# Editing a minibinder against a Rufibacter CheY-like protein

The surface this binder covered had two kinds of chemistry side by side. A helix near the target's N-terminus offered an isoleucine and several tyrosines, with a proline from a later loop close by. The neighbouring loops were polar, rich in acidic residues and serines. The target was a CheY-like chemotaxis protein from Rufibacter, and an 88-residue minibinder reached this surface with its first and third helices.

Target sequence: MTVLSSICLIDDDNIYQYYSKSLILTSGKAEKVLQFFDGQEALEFLTQHQHEAGLLPELILLDLEMPYMDGWQFLDQFSQLQLAKEVTLYIASSSTSMIDQDRAKKYPQVKGYMIKPMRAEQFVEIINSVTNTPEA

Starting binder: SSKKELERAKRNRKYRLEIRKLLNKHMGVPPHLISKKALRKEVQDEMRKTVKKKHYKDLDKVLDDAIMMFMHIMEKKRIRLEAAARGQ

Structure prediction before any mutation:
């Protein structure tokens, strides 16, 4: 059973943030959840700690539809960081738009695209992709 | 068309934002006073004051997801409160 040290949620929606943290912690698959309600704050944290592997999350769940710095703007800057460890990133968006999904495929840093709200089954699937653990 | 898909996505985003505002008004209510059915009806009725009938299916889907997430939060709060009352 794989337990990540931390999962990072970047999303301006306080209800989804609360719900998602509860889902993650109840699963027992992560020791802590880092939460940023603002893409710029998340970017500043990752930039500040980019050389400190122990402080970096192993998984980022990134919303696209945020005020000020949207998910695409975040991705553009995130892709320029040289992080001290591998950080898996999934887009987690309410958008079912094929335009958004096709755009996501052009970002090599994006491992997958999940339609919100995240359910337990999808979370297990994402965790397995981070660890390459086969589903039993 | 992709123009219609984009307009639908913008409309649904507006529904999500407005529903979130309405649900946040209930975040401080004790969990045992929250009825899923009553809350859903209250929010649905409020949203329908400004949403066209032809968009009710999209509205209801957005609302169901939001209500599911909100009720999950309330259930976890309820469990914590009951445990504290018994075990502290």
């Amino acid at each position: 059973m794989t337990v990540l040290s931390s999962i990072c949620l970047i999303d301006d929606d306080n209800i989804y943030q609360y719900y998602s943290k509860s889902l993650i912690l109840t699963s027992g698959k992560a020791e802590k959840v880092l939460q940023f309600f603002d893409g710029q704050e998340a970017l500043e944290f990752l930039t500040q700690h980019q050389h400190e592997a122990g402080l970096l999350p192993e998984l980022i769940l990134l919303d696209l539809e945020m005020p000020y710095m949207d998910g695409w703007q975040f991705l553009d800057q995130f892709s320029q960081l040289q992080l001290a460890k591998e950080v898996t990133l999934y887009i987690a968006s309410s958008s079912t738009s094929m335009i958004d999904q096709d755009r996501a495929k052009k970002y090599p840093q994006v491992k997958g695209y999940m339609i919100k709200p995240m359910r337990a089954e999808q979370f297990v699937e994402i965790i397995n992709s981070v660890t390459n653990t086969p589903e039993a | 068309s992709s123009k219609k898909e984009l307009e639908r996505a913008k409309r649904n985003r507006k529904y999500r934002l407005e529903i979130r505002k309405l649900l946040n008004k209930h975040m401080g209510v004790p969990p045992h006073l929250i009825s899923k059915k009553a809350l859903r009806k209250e929010v649905q009725d409020e949203m329908r004051k400004t949403v066209k009938k032809k968009h009710y299916k999209d509205l209801d889907k957005v609302l169901d997801d939001a209500i599911m997430m909100f009720m999950h939060i309330m259930e976890k709060k309820r469990i914590r409160l009951e445990a504290a009352a018994r075990g502290q």

All structures and binding outcomes here were computed, not measured. Each trial edited the binder and was compared with the working design, the best one up to that point.

## 1. Met69→Leu

With Met69→Leu, the binder was far less likely to bind, by the model. Met69, on helix 3, had nestled against the target's Tyr16, Tyr19 and Pro117, but the variant could not be placed reliably. Leucine is also hydrophobic, so the site may need methionine's long, flexible, unbranched shape.

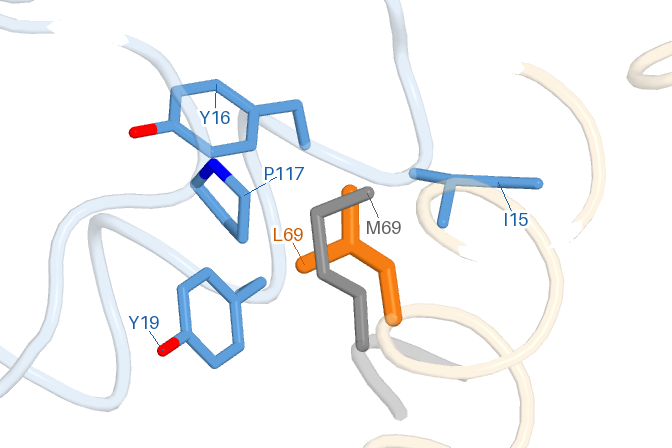
Binder Met69→Leu near target Ile15, Tyr16, Tyr19 and Pro117, with the old side chain in gray, the new one in orange and target residues in blue. Here and below, any dashes link polar atoms that lie close in one sampled model; the text counts only contacts that most of the models share.

## 2. Glu5→Leu + Arg13→Lys + Lys77→Tyr

Together, Glu5→Leu + Arg13→Lys + Lys77→Tyr sharply lowered the predicted chance of binding. On helix 1, Glu5 had rested on target Ser97 and Arg13 had formed a salt bridge with target Glu65. On helix 3, Lys77 had leaned on target Tyr18. No dependable pose emerged, and the blame could not be assigned to one edit.

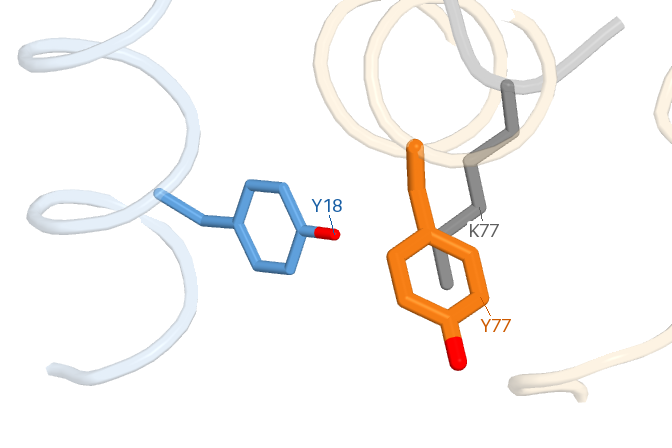
Binder Lys77→Tyr beside target Tyr18, with the variant overlaid on the earlier design's pose.

## 3. Asn24→Tyr

Asn24→Tyr made binding much less likely in the model. Asn24, on helix 1, had hydrogen-bonded to target Asn14 and touched target Ile15. The variant's position was uncertain, but a bulky ring probably could not reproduce the small amide's close polar contact.

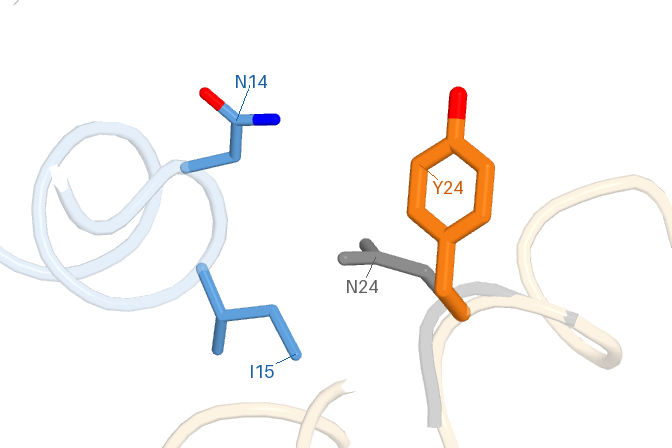
Binder Asn24→Tyr with target Asn14 and Ile15.

## 4. Phe70→Arg

The model judged Phe70→Arg far less likely to bind and found no convincing placement for it. Phe70, on helix 3, had only grazed target Ile15, so lost contact hardly explained the drop. Perhaps this spot preferred a wholly nonpolar side chain, or the ring supported the binder's own fold.

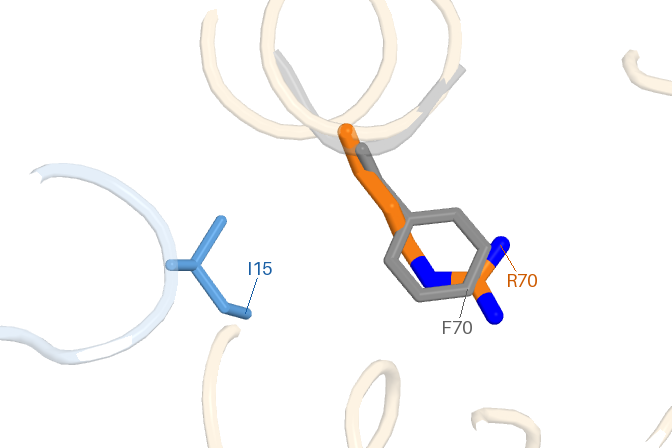
Binder Phe70→Arg near target Ile15, with the variant superposed on the earlier design's pose.

## 5. Arg16→Lys

After Arg16→Lys, the modelled likelihood of binding fell steeply. Arg16, on helix 1, had paired with target Glu65 and lain against target Ser94; the variant had no trustworthy pose. Lysine kept the charge, which suggested that arginine's reach and its flat, hydrogen-bonding guanidinium group mattered too.

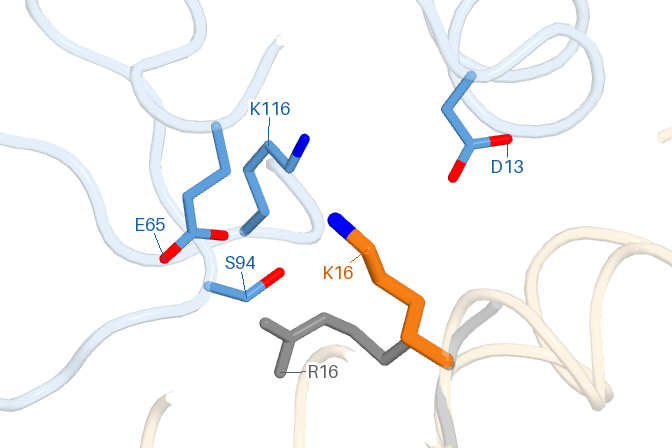
Binder Arg16→Lys among target Asp13, Glu65, Ser94 and Lys116.

## 6. Met69→Ile

Met69→Ile left the binder far less likely to bind, according to the model. No reliable arrangement replaced methionine's packing on target Tyr16, Tyr19 and Pro117. Like leucine, isoleucine is shorter and branched, strengthening the inference that hydrophobicity alone was not enough.

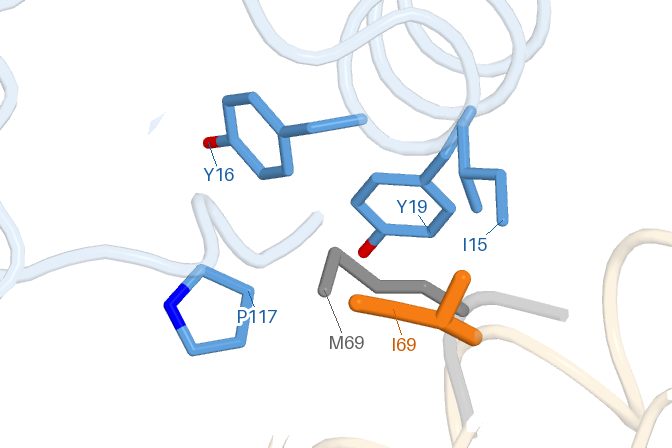
Binder Met69→Ile with target Ile15, Tyr16, Tyr19 and Pro117.

## 7. Met68→Arg

Binding became much less likely, by the model, with Met68→Arg. Met68, on helix 3, had covered target Tyr19 and Pro117, and the variant could not be positioned with confidence. A charge plausibly suited this nonpolar patch poorly, especially with the target's own Arg119 nearby.

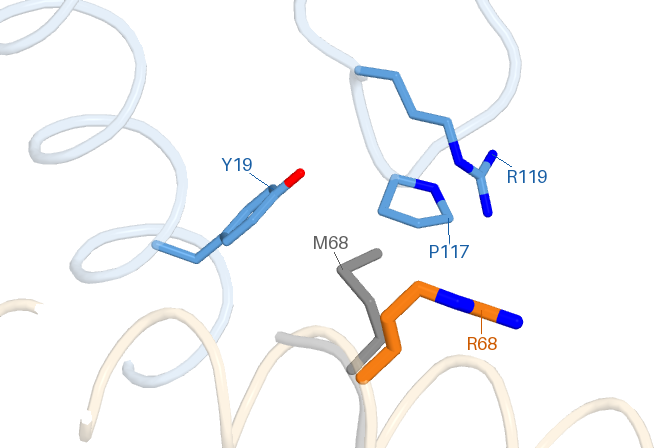
Binder Met68→Arg near target Tyr19, Pro117 and Arg119, with the variant set on the earlier design's pose.

## 8. Ser2→Thr + Arg13→Lys + His72→Leu

The combination Ser2→Thr + Arg13→Lys + His72→Leu was predicted to be far less likely to bind, and its pose was unresolved. Ser2, at the start of helix 1, had brushed target Ile99, while Arg13 had paired with target Glu65. His72, on helix 3, had stacked up against target Tyr19 and made a hydrogen bond to target Ser22 that leucine cannot make. Arg13→Lys had now appeared in two large setbacks, but never alone, so its role stayed unclear.

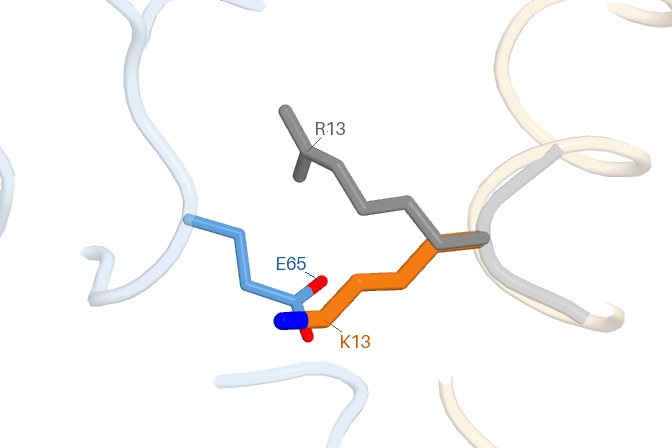
Binder Arg13→Lys beside target Glu65, with the variant overlaid on the earlier design's pose.

## 9. Arg16→Gly

Arg16→Gly cut the predicted chance of binding heavily and left no settled pose. Glycine removed the side chain that had reached target Glu65 and Ser94, and it also tends to loosen helices. Together with the lysine result, this pointed to a need for arginine itself.

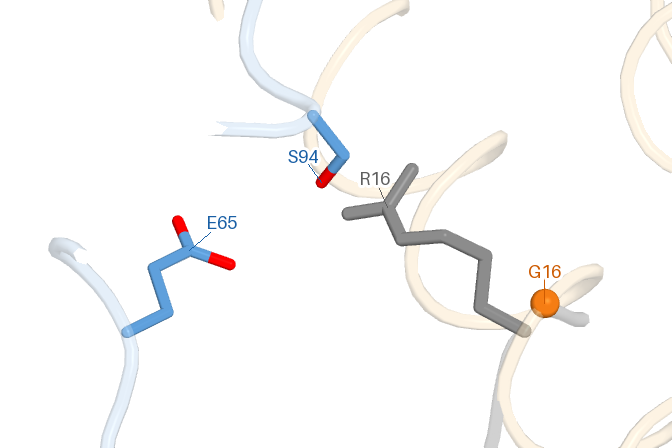
Binder Arg16→Gly with target Glu65 and Ser94.

## 10. Ala9→Lys

With Ala9→Lys, the binder was more likely to bind, by the model. Ala9, on helix 1, had made no lasting contact, whereas lysine formed a salt bridge with target Asp100. The longer, positive side chain apparently reached an acid that alanine could not. This variant became the working design.

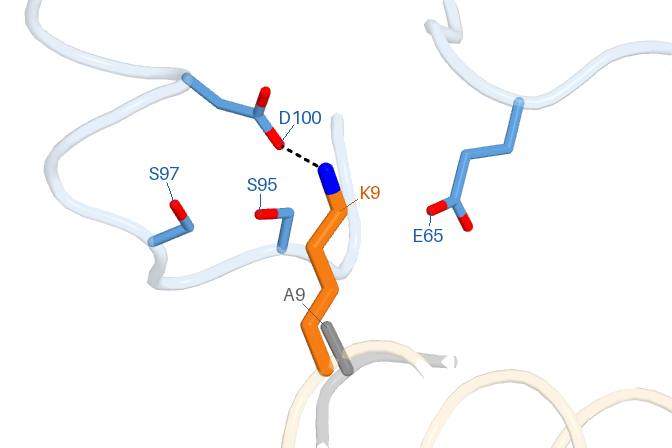
Binder Ala9→Lys among target Glu65, Ser95, Ser97 and Asp100.

## 11. Asn24→Leu

Asn24→Leu made the binder less likely to bind in the model. Leucine still touched target Ile15 but lost the hydrogen bond to target Asn14, and binder Met27 also slipped off Ile15. As with tyrosine, losing the amide seemed costly, even though leucine was close to asparagine in size.

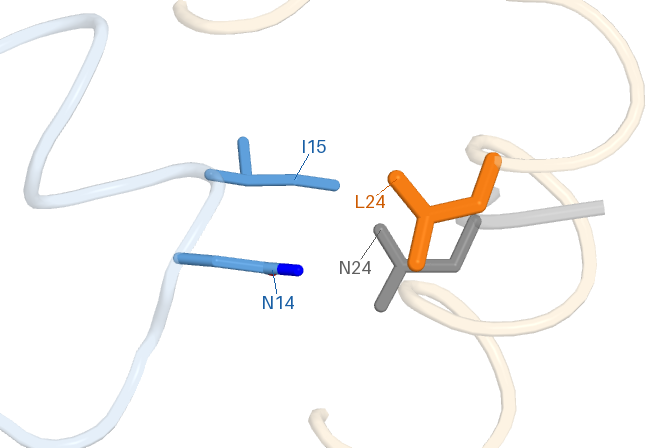
Binder Asn24→Leu with target Asn14 and Ile15.

## 12. Arg13→Tyr + Lys54→Glu + Ile79→Lys

The predicted chance of binding rose with Arg13→Tyr + Lys54→Glu + Ile79→Lys. Tyr13 lay against target Glu65 without arginine's salt bridge, and binder Met27 lost contact with target Ile15. Positions 54 and 79, on helix 3, had no steady target contact before or after. The contacts did not explain the gain, and no single edit could be credited. All three joined Lys9 in the working design.

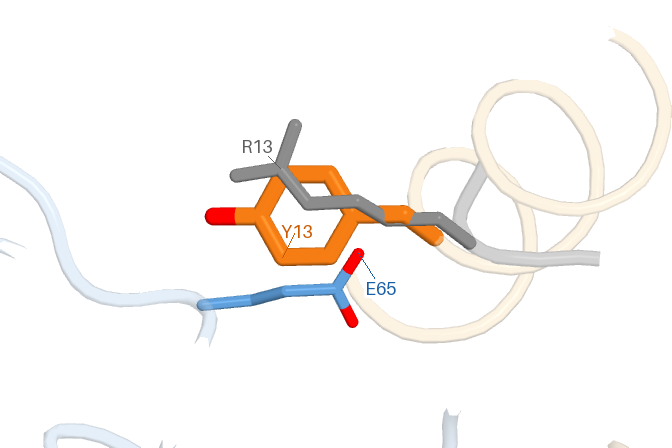
Binder Arg13→Tyr beside target Glu65.

## 13. Glu5→Asp + Asn24→Ala + Met69→Pro

By the model, Glu5→Asp + Asn24→Ala + Met69→Pro was far less likely to bind, with no credible pose. Glu5 had touched target Ser97 and hydrogen-bonded to the backbone of target Met98. Asn24 had bonded to target Asn14, and Met69 had sat against target Tyr16, Tyr19 and Pro117. Proline inside a helix was a natural suspect, but the shorter side chains at 5 and 24 could also have contributed.

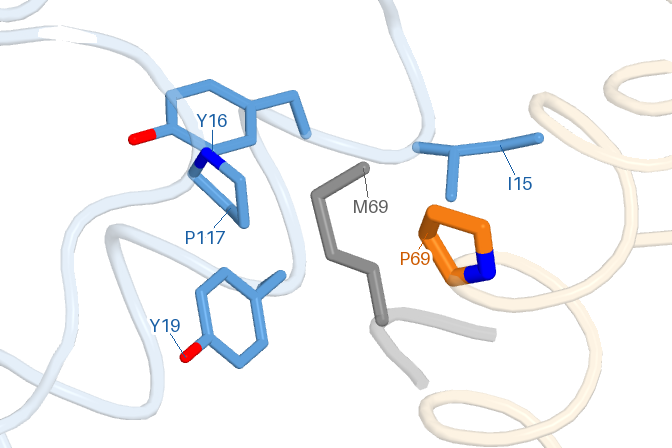
Binder Met69→Pro with target Ile15, Tyr16, Tyr19 and Pro117.

## 14. Glu5→Gln + Asp65→Ser + Ile73→Val

Glu5→Gln + Asp65→Ser + Ile73→Val lowered the modelled likelihood of binding. Gln5 lost the bond to target Met98's backbone and only skimmed that region. On helix 3, Ser65 scarcely reached target Pro117, where Asp65 had rested, and Val73 kept target Tyr18 but traded Ile15 for Tyr19. Binder Phe70 settled onto target Ile15, while binder Arg80 lost a hydrogen bond to target Tyr18. Several weakened contacts may have added up, though none was isolated.

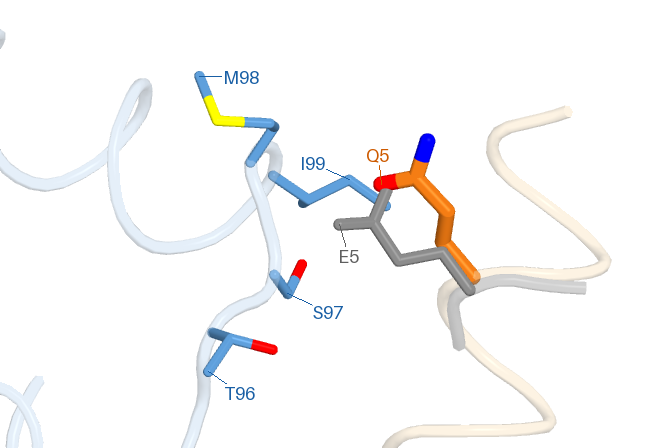
Binder Glu5→Gln near target Thr96, Ser97, Met98 and Ile99.

## 15. Lys76→Glu

Lys76→Glu produced a design much less likely to bind, by the model, and one it could not place securely. Lys76, on helix 3, had only lightly touched target Ser22 and Thr26, too little to explain the result. Reversing the charge may have been unfavorable against a target with many acidic residues.

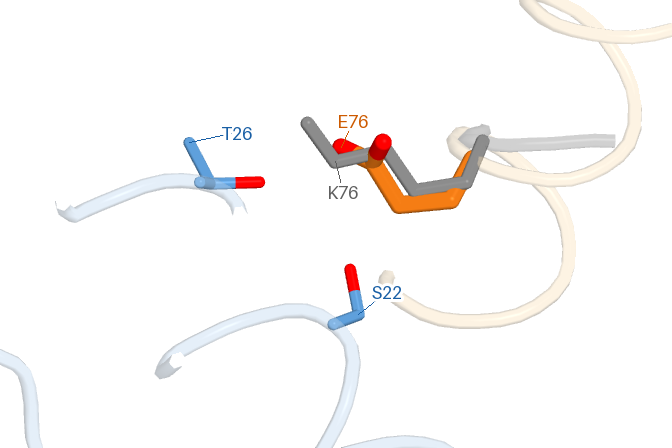
Binder Lys76→Glu near target Ser22 and Thr26, with the variant superposed on the earlier design's pose.

## 16. Phe70→Tyr

The model found binding less likely after Phe70→Tyr. Both rings merely grazed target Ile15, so the contacts offered no explanation. A hydroxyl here and a charge in trial 4 had both cost something, consistent with a preference for a nonpolar side chain.

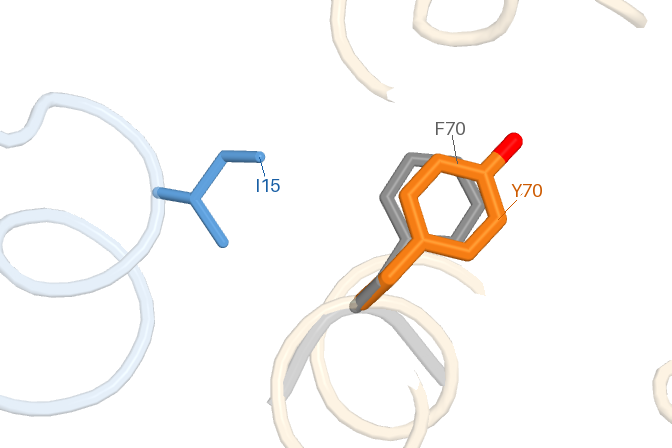
Binder Phe70→Tyr beside target Ile15.

## 17. Ala66→Tyr

Ala66→Tyr made the binder more likely to bind, by the model. Ala66, on helix 3, had lacked a steady partner. Tyrosine packed against target Asp13 and Ile15 and hydrogen-bonded to Asp13. Binder Met69 gained contact with target Ile15 and binder Ile73 with target Tyr19, although binder Arg80 lost its bond to target Tyr18. A ring with a polar tip seemed well suited to this border between hydrophobic and acidic surface, and the edit was kept.

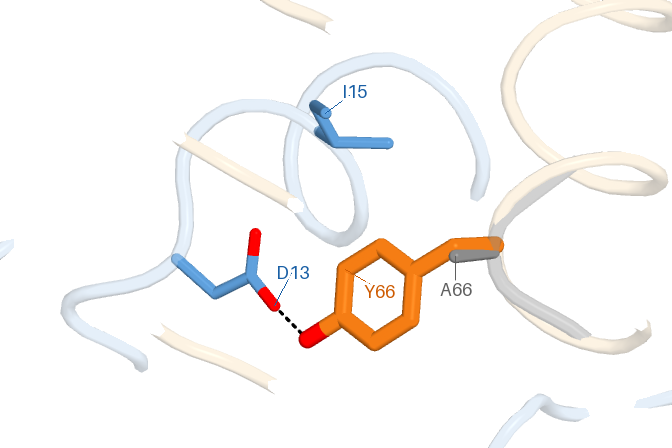
Binder Ala66→Tyr with target Asp13 and Ile15.

## The final design

The best design overall carried Ala9→Lys + Arg13→Tyr + Lys54→Glu + Ala66→Tyr + Ile79→Lys. It was predicted to be far more likely to bind than the starting binder, with a confidently modelled interface.

Final binder: SSKKELERKKRNYKYRLEIRKLLNKHMGVPPHLISKKALRKEVQDEMRKTVKKEHYKDLDKVLDDYIMMFMHIMEKKRKRLEAAARGQ

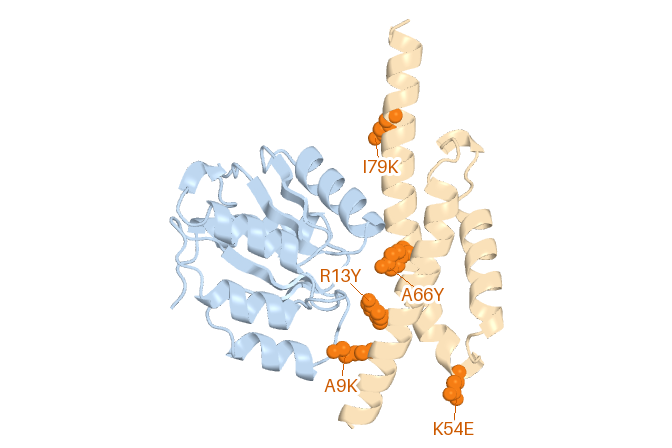
The whole final complex, with the target in pale blue, the binder in pale orange and side chains that differ from the start as orange spheres.

## What this target wants

On helix 1, the predictions favored positive side chains facing the target's acids: Lys9 at Asp100, Arg16 at Glu65, and Arg20, which was never edited, at Asp12 and Asp13. They also favored a small amide at binder position 24 for target Asn14. Binder Glu5 bonded to target Ser97 and Met98, but it was only changed alongside other edits, as was position 13, where tyrosine was accepted.

On helix 3, the predictions favored methionines at 68 and 69 over the target's Tyr19 and Pro117, and a tyrosine at 66 spanning target Asp13 and Ile15. Binder Ile73 covered target Ile15, Tyr18 and Tyr19, while His72 and Lys76 ended up hydrogen-bonded to target Ser22 and Thr26.

The predictions argued against branched side chains at binder position 69, arginine at 68, added polarity at 70, an acid at 76, and replacing Arg16 or Asn24. Even conservative swaps at established contacts were costly. Both gains traceable to a single edit came from replacing an idle alanine with a longer side chain matched to the target surface nearby.